# Pairing strands and covering side chains on RimM

The ribosome maturation factor RimM posed a mixed chemical problem. Its exposed strand edges offered backbone hydrogen bonds, but around them lay aromatic and aliphatic side chains interspersed with charges. A binder had to cover the oily patches without leaving the polar groups short of partners.

The RimM target sequence: MVAPGAKVLAGVITAAHGIKGEVKLRSFTGDPEAIASYGPLITARGESLEIEKLRAQKEGFIAVLKGVRDRNRAETLKGAELFLERAQLPEPEGDEVYLADLIGVTAVSASGEKFGTVIAVPNYGAGDLLEIRRDGVKETVLVPFAEDYVPRIDLEKAELTLDLPETYLDDGVPDDQ

The starting minibinder, 74 residues long: ESKLKKFLKKLEENGIEYNVKKMIGGVVISLKEKDGNIEIPLPPFNPFAEEPDERDRKEFDEKIDLLYKIFIEQ

Folding the sequences together gives this model.
């Protein structure tokens, strides 16, 4: 559940493509092609843009936008940030009341050692995630809310078990500031 | 020094408050704004991959370059 008033950067239009109003697009969604499935996207200026067709390129996508039929209009869209607002994100995949009950729950490792505390259950378009705060660490950790990563939940004990690969926070995750 | 670390330093230099949410192979950057946060997912996001694909690393860096243009370079 994304916080009220928050918006998610779903994509950026990087260039006009051709003469019939297509654009080049970079997707920030977890499933990149899903950007075409959320309905109208909102620009920073509040303009509504709807992707009618999306086709993959080697880098990013070519998109056909509803009502954008010539290059002059497409050129005006260069650099446009495309946002999803909370109402456009998928509904929680699990029971929403149950997911809210996870906030405040202690996350432990398979060995029973405390990993952290669940502080939110966001969904950025690729499924529900547990957001976990660890003691003394500035960054939070996002864990897919799936049986492979969260094999056990005990709400009576206010505890859940994480089964994370040892390298979960290694390689490809940027260093602390 | 990674492109992400350089970008975050520039956000700090420009007085832009942010938080980082880490996951395997990716992050979400939350930028603070008056009317609510901007949540920026930065895949490649594949929670089951043990080693990131070289293509995924290139895509991640290219997205950082794009964010730099948007939020740092006007």
């Amino acid at each position: 559940m994304v916080a009220p008033g928050a918006k998610v950067l779903a994509g950026v239009i990087t260039a006009a493509h051709g003469i019939k109003g297509e654009v080049k697009l970079r997707s920030f969604t977890g499933d990149p092609e899903a950007i075409a499935s959320y309905g109208p996207l909102i620009t920073a200026r509040g303009e509504s843009l709807e992707i009618e067709k999306l086709r993959a390129q080697k880098e990013g996508f070519i998109a056909v936008l509803k009502g954008v039929r010539d290059r002059n209009r497409a050129e005006t869209l260069k650099g446009a940030e495309l946002f999803l607002e909370r109402a456009q994100l998928p509904e929680p995949e699990g029971d929403e009341v149950y997911l809210a009950d996870l906030i405040g729950v202690t996350a432990v490792s398979a060995s029973g050692e405390k990993f952290g505390t669940v502080i939110a259950v966001p969904n950025y378009g690729a499924g529900d995630l547990l957001e976990i705060r660890r003691d003394g660490v500035k960054e939070t950790v996002l864990v897919p809310f799936a049986e492979d990563y969260v094999p056990r939940i005990d709400l009576e004990k206010a505890e859940l078990t994480l089964d994370l690969p040892e390298t979960y926070l290694d390689d490809g995750v940027p260093d602390d500031q | 020094e990674s492109k992400l670390k350089k970008f975050l330093k520039k956000l700090e230099e420009n007085g832009i408050e942010y938080n980082v949410k880490k996951m395997i192979g990716g992050v979400v950057i939350s930028l603070k704004e008056k009317d609510g946060n901007i949540e920026i997912p930065l895949p490649p996001f594949n929670p089951f991959a043990e080693e990131p694909d070289e293509r995924d690393r290139k895509e991640f860096d290219e997205k950082i370059d794009l964010l730099y243009k948007i939020f740092i370079e006007q």

Every statement about binding here rests on calculation, with structures and outcomes alike computed rather than measured. At each step, a script applied edits to the parent sequence, meaning the best design up to that point. Edited residues always belong to the binder, and RimM residues are marked as the target's.

## The strand edges and the loop after the first strand

Step 1 was K22->I/G25->S. K22, in the binder's first strand, lay against target E139 and paired its backbone with target T140 and L142, while loop residue G25 grazed target D171. The variant was predicted to bind far worse and could not be placed reliably. The loop may have needed glycine's flexibility, or the strand its lysine.

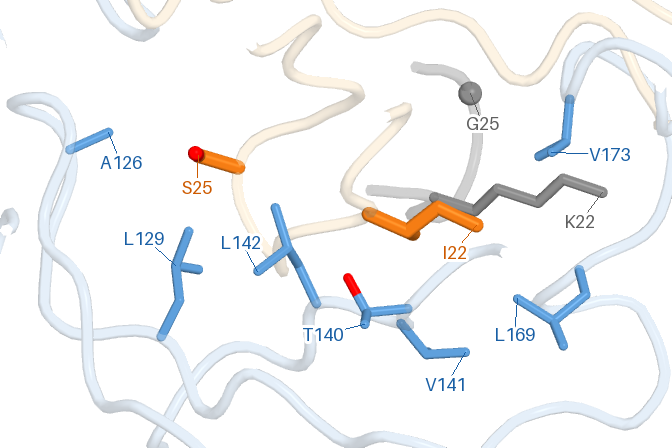
K22->I/G25->S overlaid on the parent's pose near target T140, L142 and L169, with old side chains gray, new ones orange and target residues blue. Only one of the repeated predictions is pictured each time, with dashes for its possible hydrogen bonds; the description keeps to bonds found in a majority of the models.

Step 2 tried P24->N's neighbourhood of the fold from another direction, with I24->P/N37->Q. I24 rested on target Y168 from the loop, and N37, in the third strand, hydrogen-bonded through its backbone to target K7. This version was predicted to bind better and became the parent sequence. Both contacts persisted, and binder V27 now reached target V173. Proline may have stiffened the loop in a useful shape, although neither edit was tested alone.

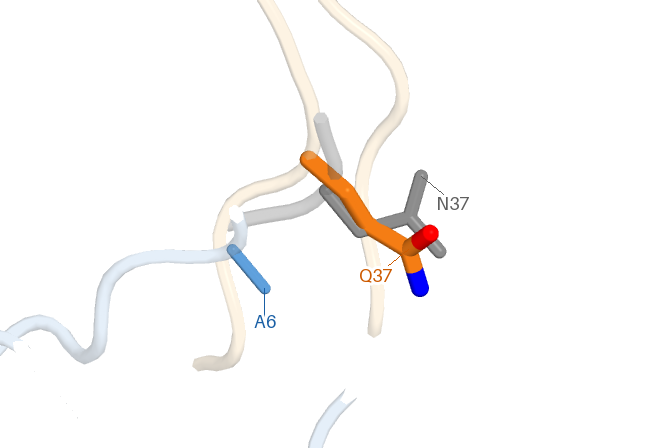
N37->Q beside target A6.

Step 3, M23->F/P24->L, replaced a first-strand methionine touching target L129 and L142, along with the new proline on target Y168. Predicted binding was worse. F23 met target L142 and Y168, and L24 kept the latter contact, but binder K58 lost its salt bridge to target E59. A rigid ring beside a looser loop may have seated the binder differently.

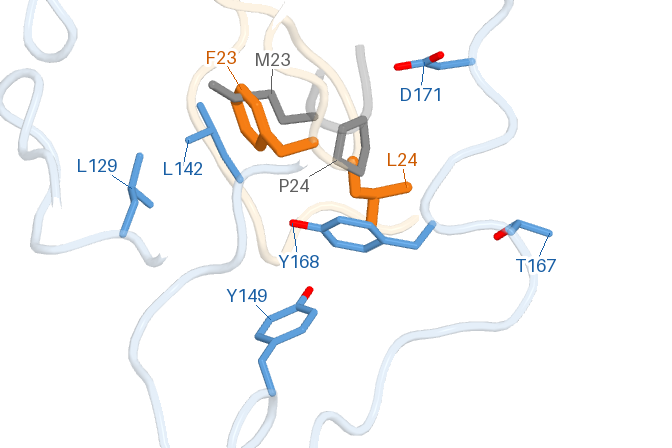
M23->F/P24->L among target L129, L142 and Y168.

Step 4 revisited those residues with M23->F/P24->I/K63->V. K63, in the second helix, touched target F28 and hydrogen-bonded to the backbone of target S27. The design was predicted to bind about as well as the parent sequence, which was retained. I24 added a backbone hydrogen bond to target Y168, while V63 kept the aromatic contact but gave up lysine's hydrogen bond. Gains and losses plausibly cancelled.

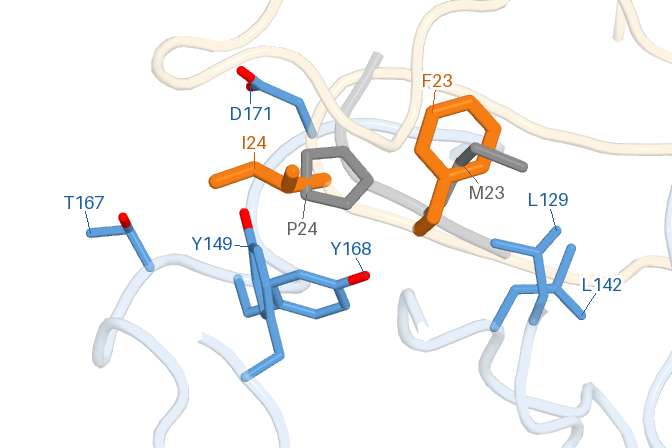
M23->F/P24->I with target L129, L142 and Y168.

## The third strand and its surroundings

Step 5 reversed charges with E12->K/E39->R. E12, in the first helix, had no lasting target contact. E39 paired its backbone with target K7 and L9, touched target V8 and hydrogen-bonded to target Y124. The prediction was far worse binding, with no dependable docking geometry. Position 39 seemed the likelier cause, since arginine cannot accept a side-chain hydrogen bond as glutamate does.

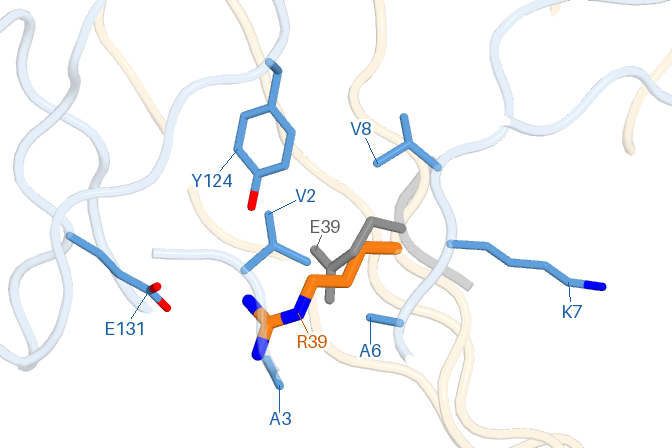
E39->R overlaid on the parent's pose near target K7, V8 and Y124.

Step 6, I38->M/I40->T/L67->M, altered a hydrophobic cluster. I38 leaned on target K7 and F83, I40 on target L9 and F28, and helix residue L67 on that same F28. The variant was predicted to bind far worse, and its placement was uncertain. Polar threonine and flexible methionines may together have loosened the cluster.

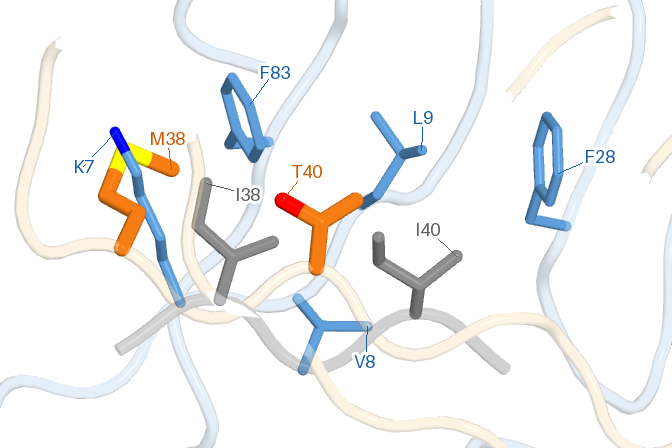
I38->M/I40->T overlaid on the parent's pose beside target L9, F28 and F83.

In step 7, M23->L/I38->L/E59->V changed the methionine on target L129 and L142, the isoleucine on target K7 and F83, and a helix glutamate that only brushed target R26. Binding was predicted to be far worse, and no trustworthy complex emerged. The leucines preserved oiliness, so either side-chain shape or the lost negative charge may have mattered.

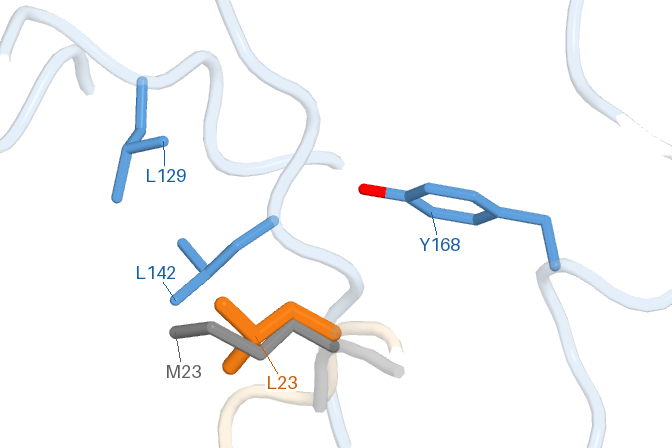
M23->L near target L129, L142 and Y168.

Step 8 introduced V27->W/P41->R. V27, in the second strand, touched target V173, while P41 nestled among target V8, F28 and Y124. This pair was predicted to bind far worse, without a well-defined bound position. Both replacements were much larger, and arginine may have forced a charge into a snug, largely nonpolar space.

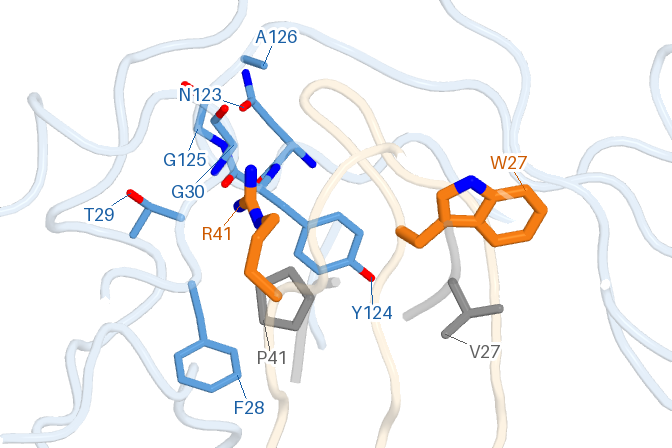
V27->W/P41->R overlaid on the parent's pose near target F28, Y124 and A126.

## The second helix and the rim around target Y124

Step 9 made the edits V27->Y/E62->K. V27 contacted target V173, and helix residue E62 formed a salt bridge with target R26 while sitting near the like charge of target E59. The result was predicted to bind worse. Y27 found no steady partner, and K62 bridged to target E59 in place of binder K58. The new ion pair apparently just replaced an existing one, while the bridge to target R26 disappeared.

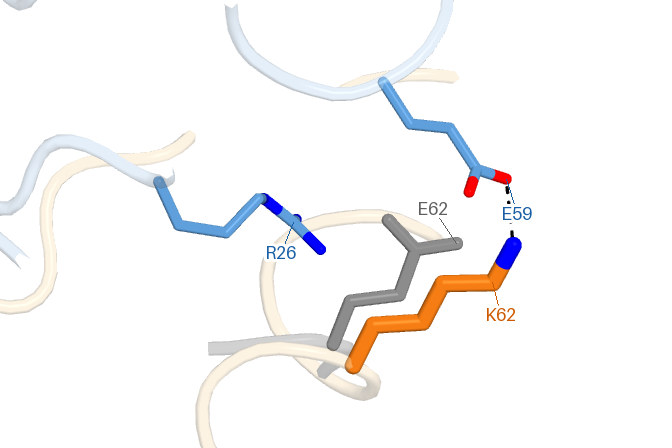
E62->K with target R26 and E59.

Step 10, E39->Y/P47->A, exchanged the glutamate bonded to target Y124 and a loop proline that skimmed target Y149. It was predicted to bind far worse. Y39 kept the backbone pairing and reached target V2 and A6, but made no hydrogen bond to target Y124, and A47 had no stable contact. Binder V20 also lost its backbone bond to target T140, suggesting that added surface contact did not repay disrupted hydrogen bonding.

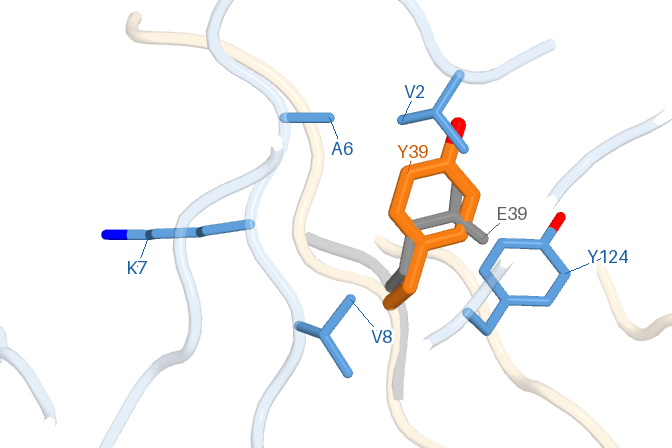
E39->Y among target V2, A6, V8 and Y124.

Step 11 combined P24->N/I40->L, at the loop contact with target Y168 and the strand contact with target L9 and F28. Modelled binding was far worse, and the binder's location was unresolved. A freer loop could have contributed, as could the loss of isoleucine's strand-favoring branched shape.

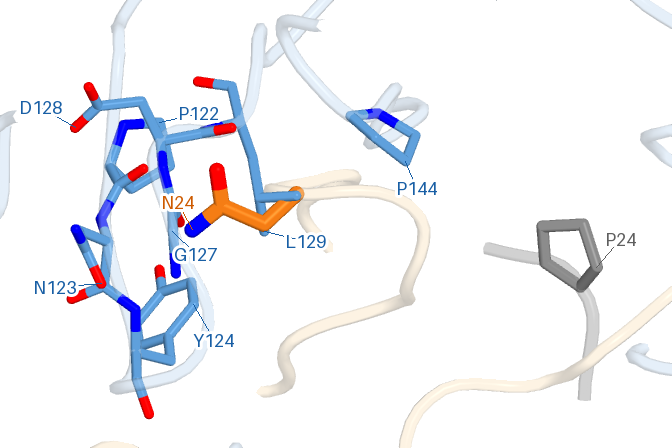
P24->N overlaid on the parent's pose, with target Y124, L129 and P144.

Step 12 was K21->Y/L66->W. K21 formed a salt bridge with target E131, hydrogen-bonded to target Y124 and lay along target L142, while helix residue L66 touched target T14 and R26. The design was predicted to bind far worse and yielded no credible arrangement. Tyrosine could not supply lysine's charge, and tryptophan may have crowded the helix face.

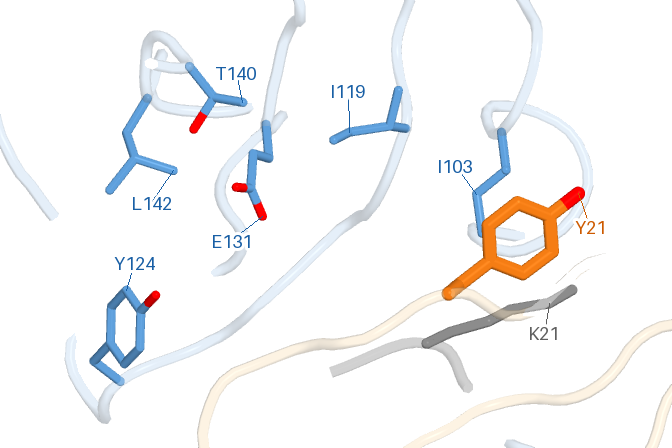
K21->Y near target Y124, E131 and L142.

Step 13 brought I16->Y/E62->D. Loop residue I16 had no regular target partner, and E62 sat between target R26 and E59. The variant was predicted to bind better, so both edits entered the parent sequence. D62 kept the bridge to target R26, Y16 stayed off the interface, and binder M23 and F45 picked up target Y168 and Y124, respectively. A shorter acid may have fitted better, but the contacts did not clearly explain the gain.

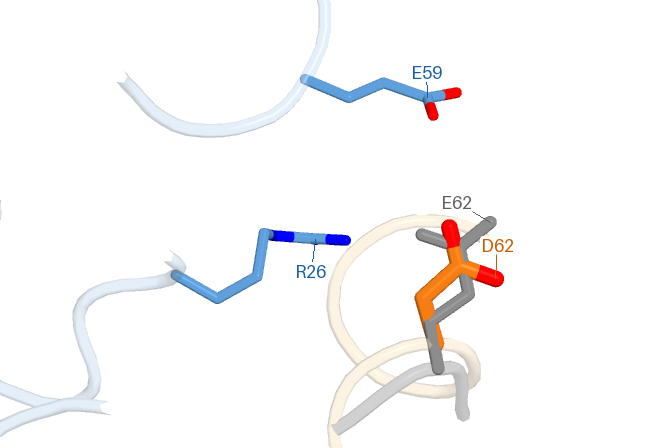
E62->D beside target R26 and E59.

Step 14 applied M23->I/E39->I. M23 now touched target L142, P144 and Y168, and E39 still hydrogen-bonded to target Y124. Predicted binding became far worse. I23 retained only target L142, and I39 kept its backbone pairing without the side-chain bond. Binder K21 also lost its hydrogen bond to target Y124, as did binder V20 to target T140, suggesting that these polar contacts depended on one another.

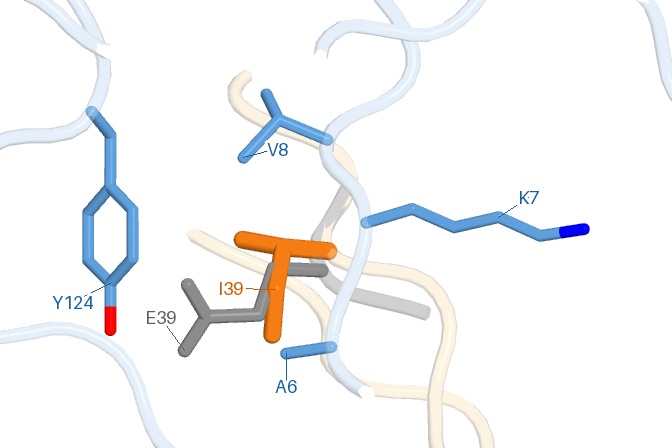
E39->I with target K7, V8 and Y124.

## The long loop and the helix face

Step 15, P41->L/L66->I, changed the proline lodged among target V8, F28 and Y124, and the leucine on target T14 and R26. The pair was predicted to bind worse. L41 held only target Y124, I66 met target V12, R26 and F28, and binder M23 slipped off target P144 and Y168. Proline's compact ring probably suited its junction better, though the helix edit may have shared the cost.

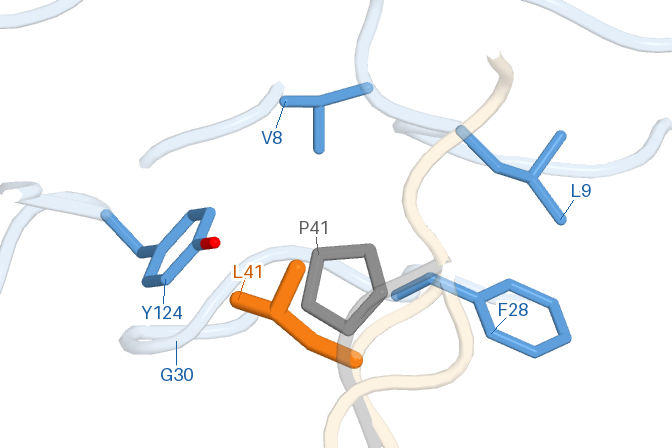
P41->L among target V8, F28 and Y124.

Step 16 was P43->L/E50->K/F71->Y. In the long loop, P43 touched target G30 and E50 had no persistent contact, while F71 on the helix just reached target E81. This design was predicted to bind better and became the parent sequence. L43 settled against target Y124, Y71 hydrogen-bonded to target E81, and K50 remained unpartnered. Binder F45, P47 and F48 gained contacts with target P32, A126 and G127, respectively. The added hydroxyl and a reseated loop could both have helped.

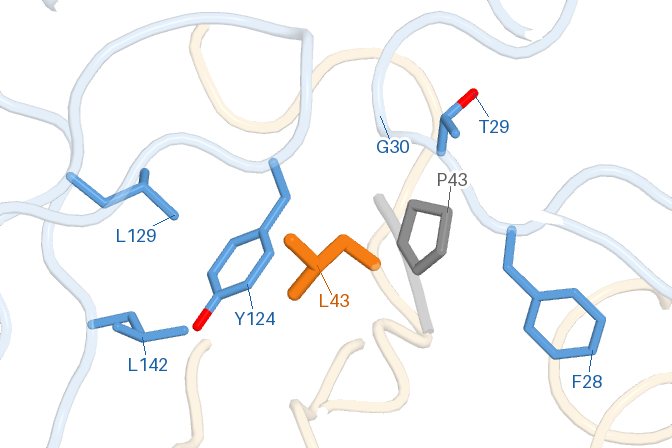
P43->L near target F28, G30 and Y124.

Step 17 tried K21->R/P41->L/K63->R. K21 engaged target Y124, E131 and L142, P41 touched target V8, F28 and Y124, and K63 met target S27 and F28. The combination was predicted to bind far worse. Both arginines reproduced the lysines' contacts, but L41 again kept only target Y124, and binder Y71 no longer pressed against target E81. Suspicion fell again on losing the proline, although arginine's bulk may have added to the penalty.

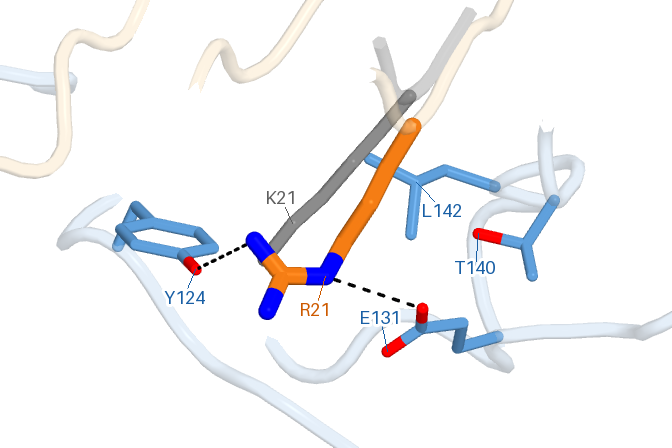
K21->R with target Y124, E131 and L142.

Step 18, L43->G/I70->M, replaced the loop leucine on target Y124 and a helix isoleucine on target V12 and E81. Far worse binding was predicted. M70 kept the same partners, whereas G43 had none, and binder F45 and F48 lost contacts with target P32, G127 and A146. Glycine probably both removed a useful side chain and slackened the loop.

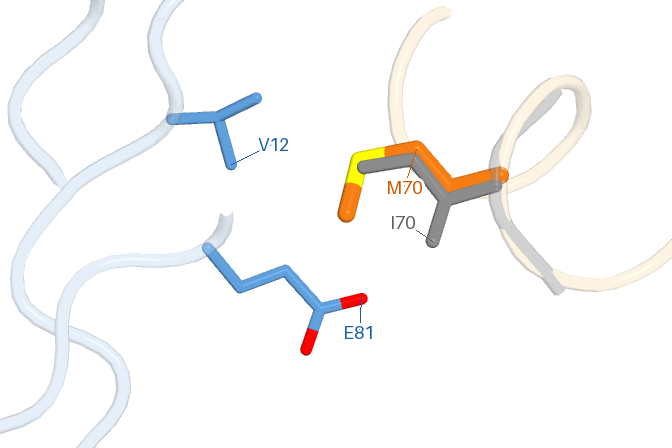
I70->M beside target V12 and E81.

## The whole interface

The best design came from step 16 and carried I16->Y/I24->P/N37->Q/P43->L/E50->K/E62->D/F71->Y. It was predicted to bind far better than the starting design, with a confidently modelled interface. In that model, the salt bridge to target R26 came from binder E59 rather than D62.

Its sequence: ESKLKKFLKKLEENGYEYNVKKMPGGVVISLKEKDGQIEIPLLPFNPFAKEPDERDRKEFDDKIDLLYKIYIEQ

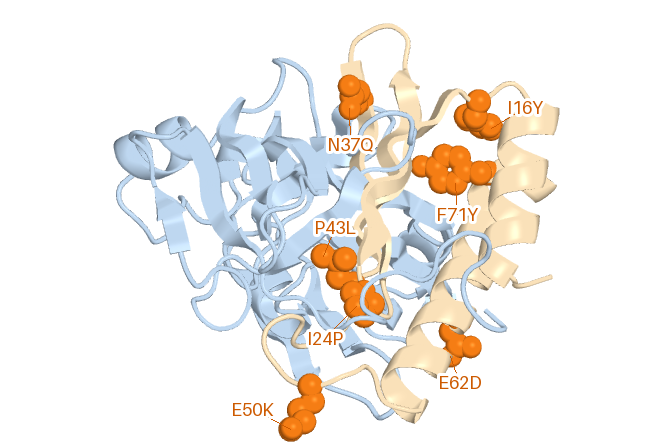
The final complex, with the target pale blue, the binder pale orange and side chains that differ from the start as orange spheres.

The predictions favored a binder that paired with both target strand edges, using V20 and K22 against target T140 and L142, and Q37 and E39 against target K7 and L9. Around target Y124, they favored lysine at 21 and glutamate at 39 for hydrogen bonding, with compact proline at 41 and leucine at 43 for packing. Flexible methionine at 23 suited target L142, and proline at 24 suited target Y168.

The preferred design covered the patch around target V12, F28 and F83 with aliphatic residues at 38, 40, 42, 66, 67 and 70. Its helix offered acids near target R26, lysine at 58 for target E59, and a tyrosine hydroxyl at 71 for target E81. Because edits came in groups, these individual preferences remained inferences. The predictions argued against replacing the acid at 39, enlarging position 41, reversing the charge at 62, putting glycine at 43, or assuming that similar hydrophobic side chains were interchangeable along the strands.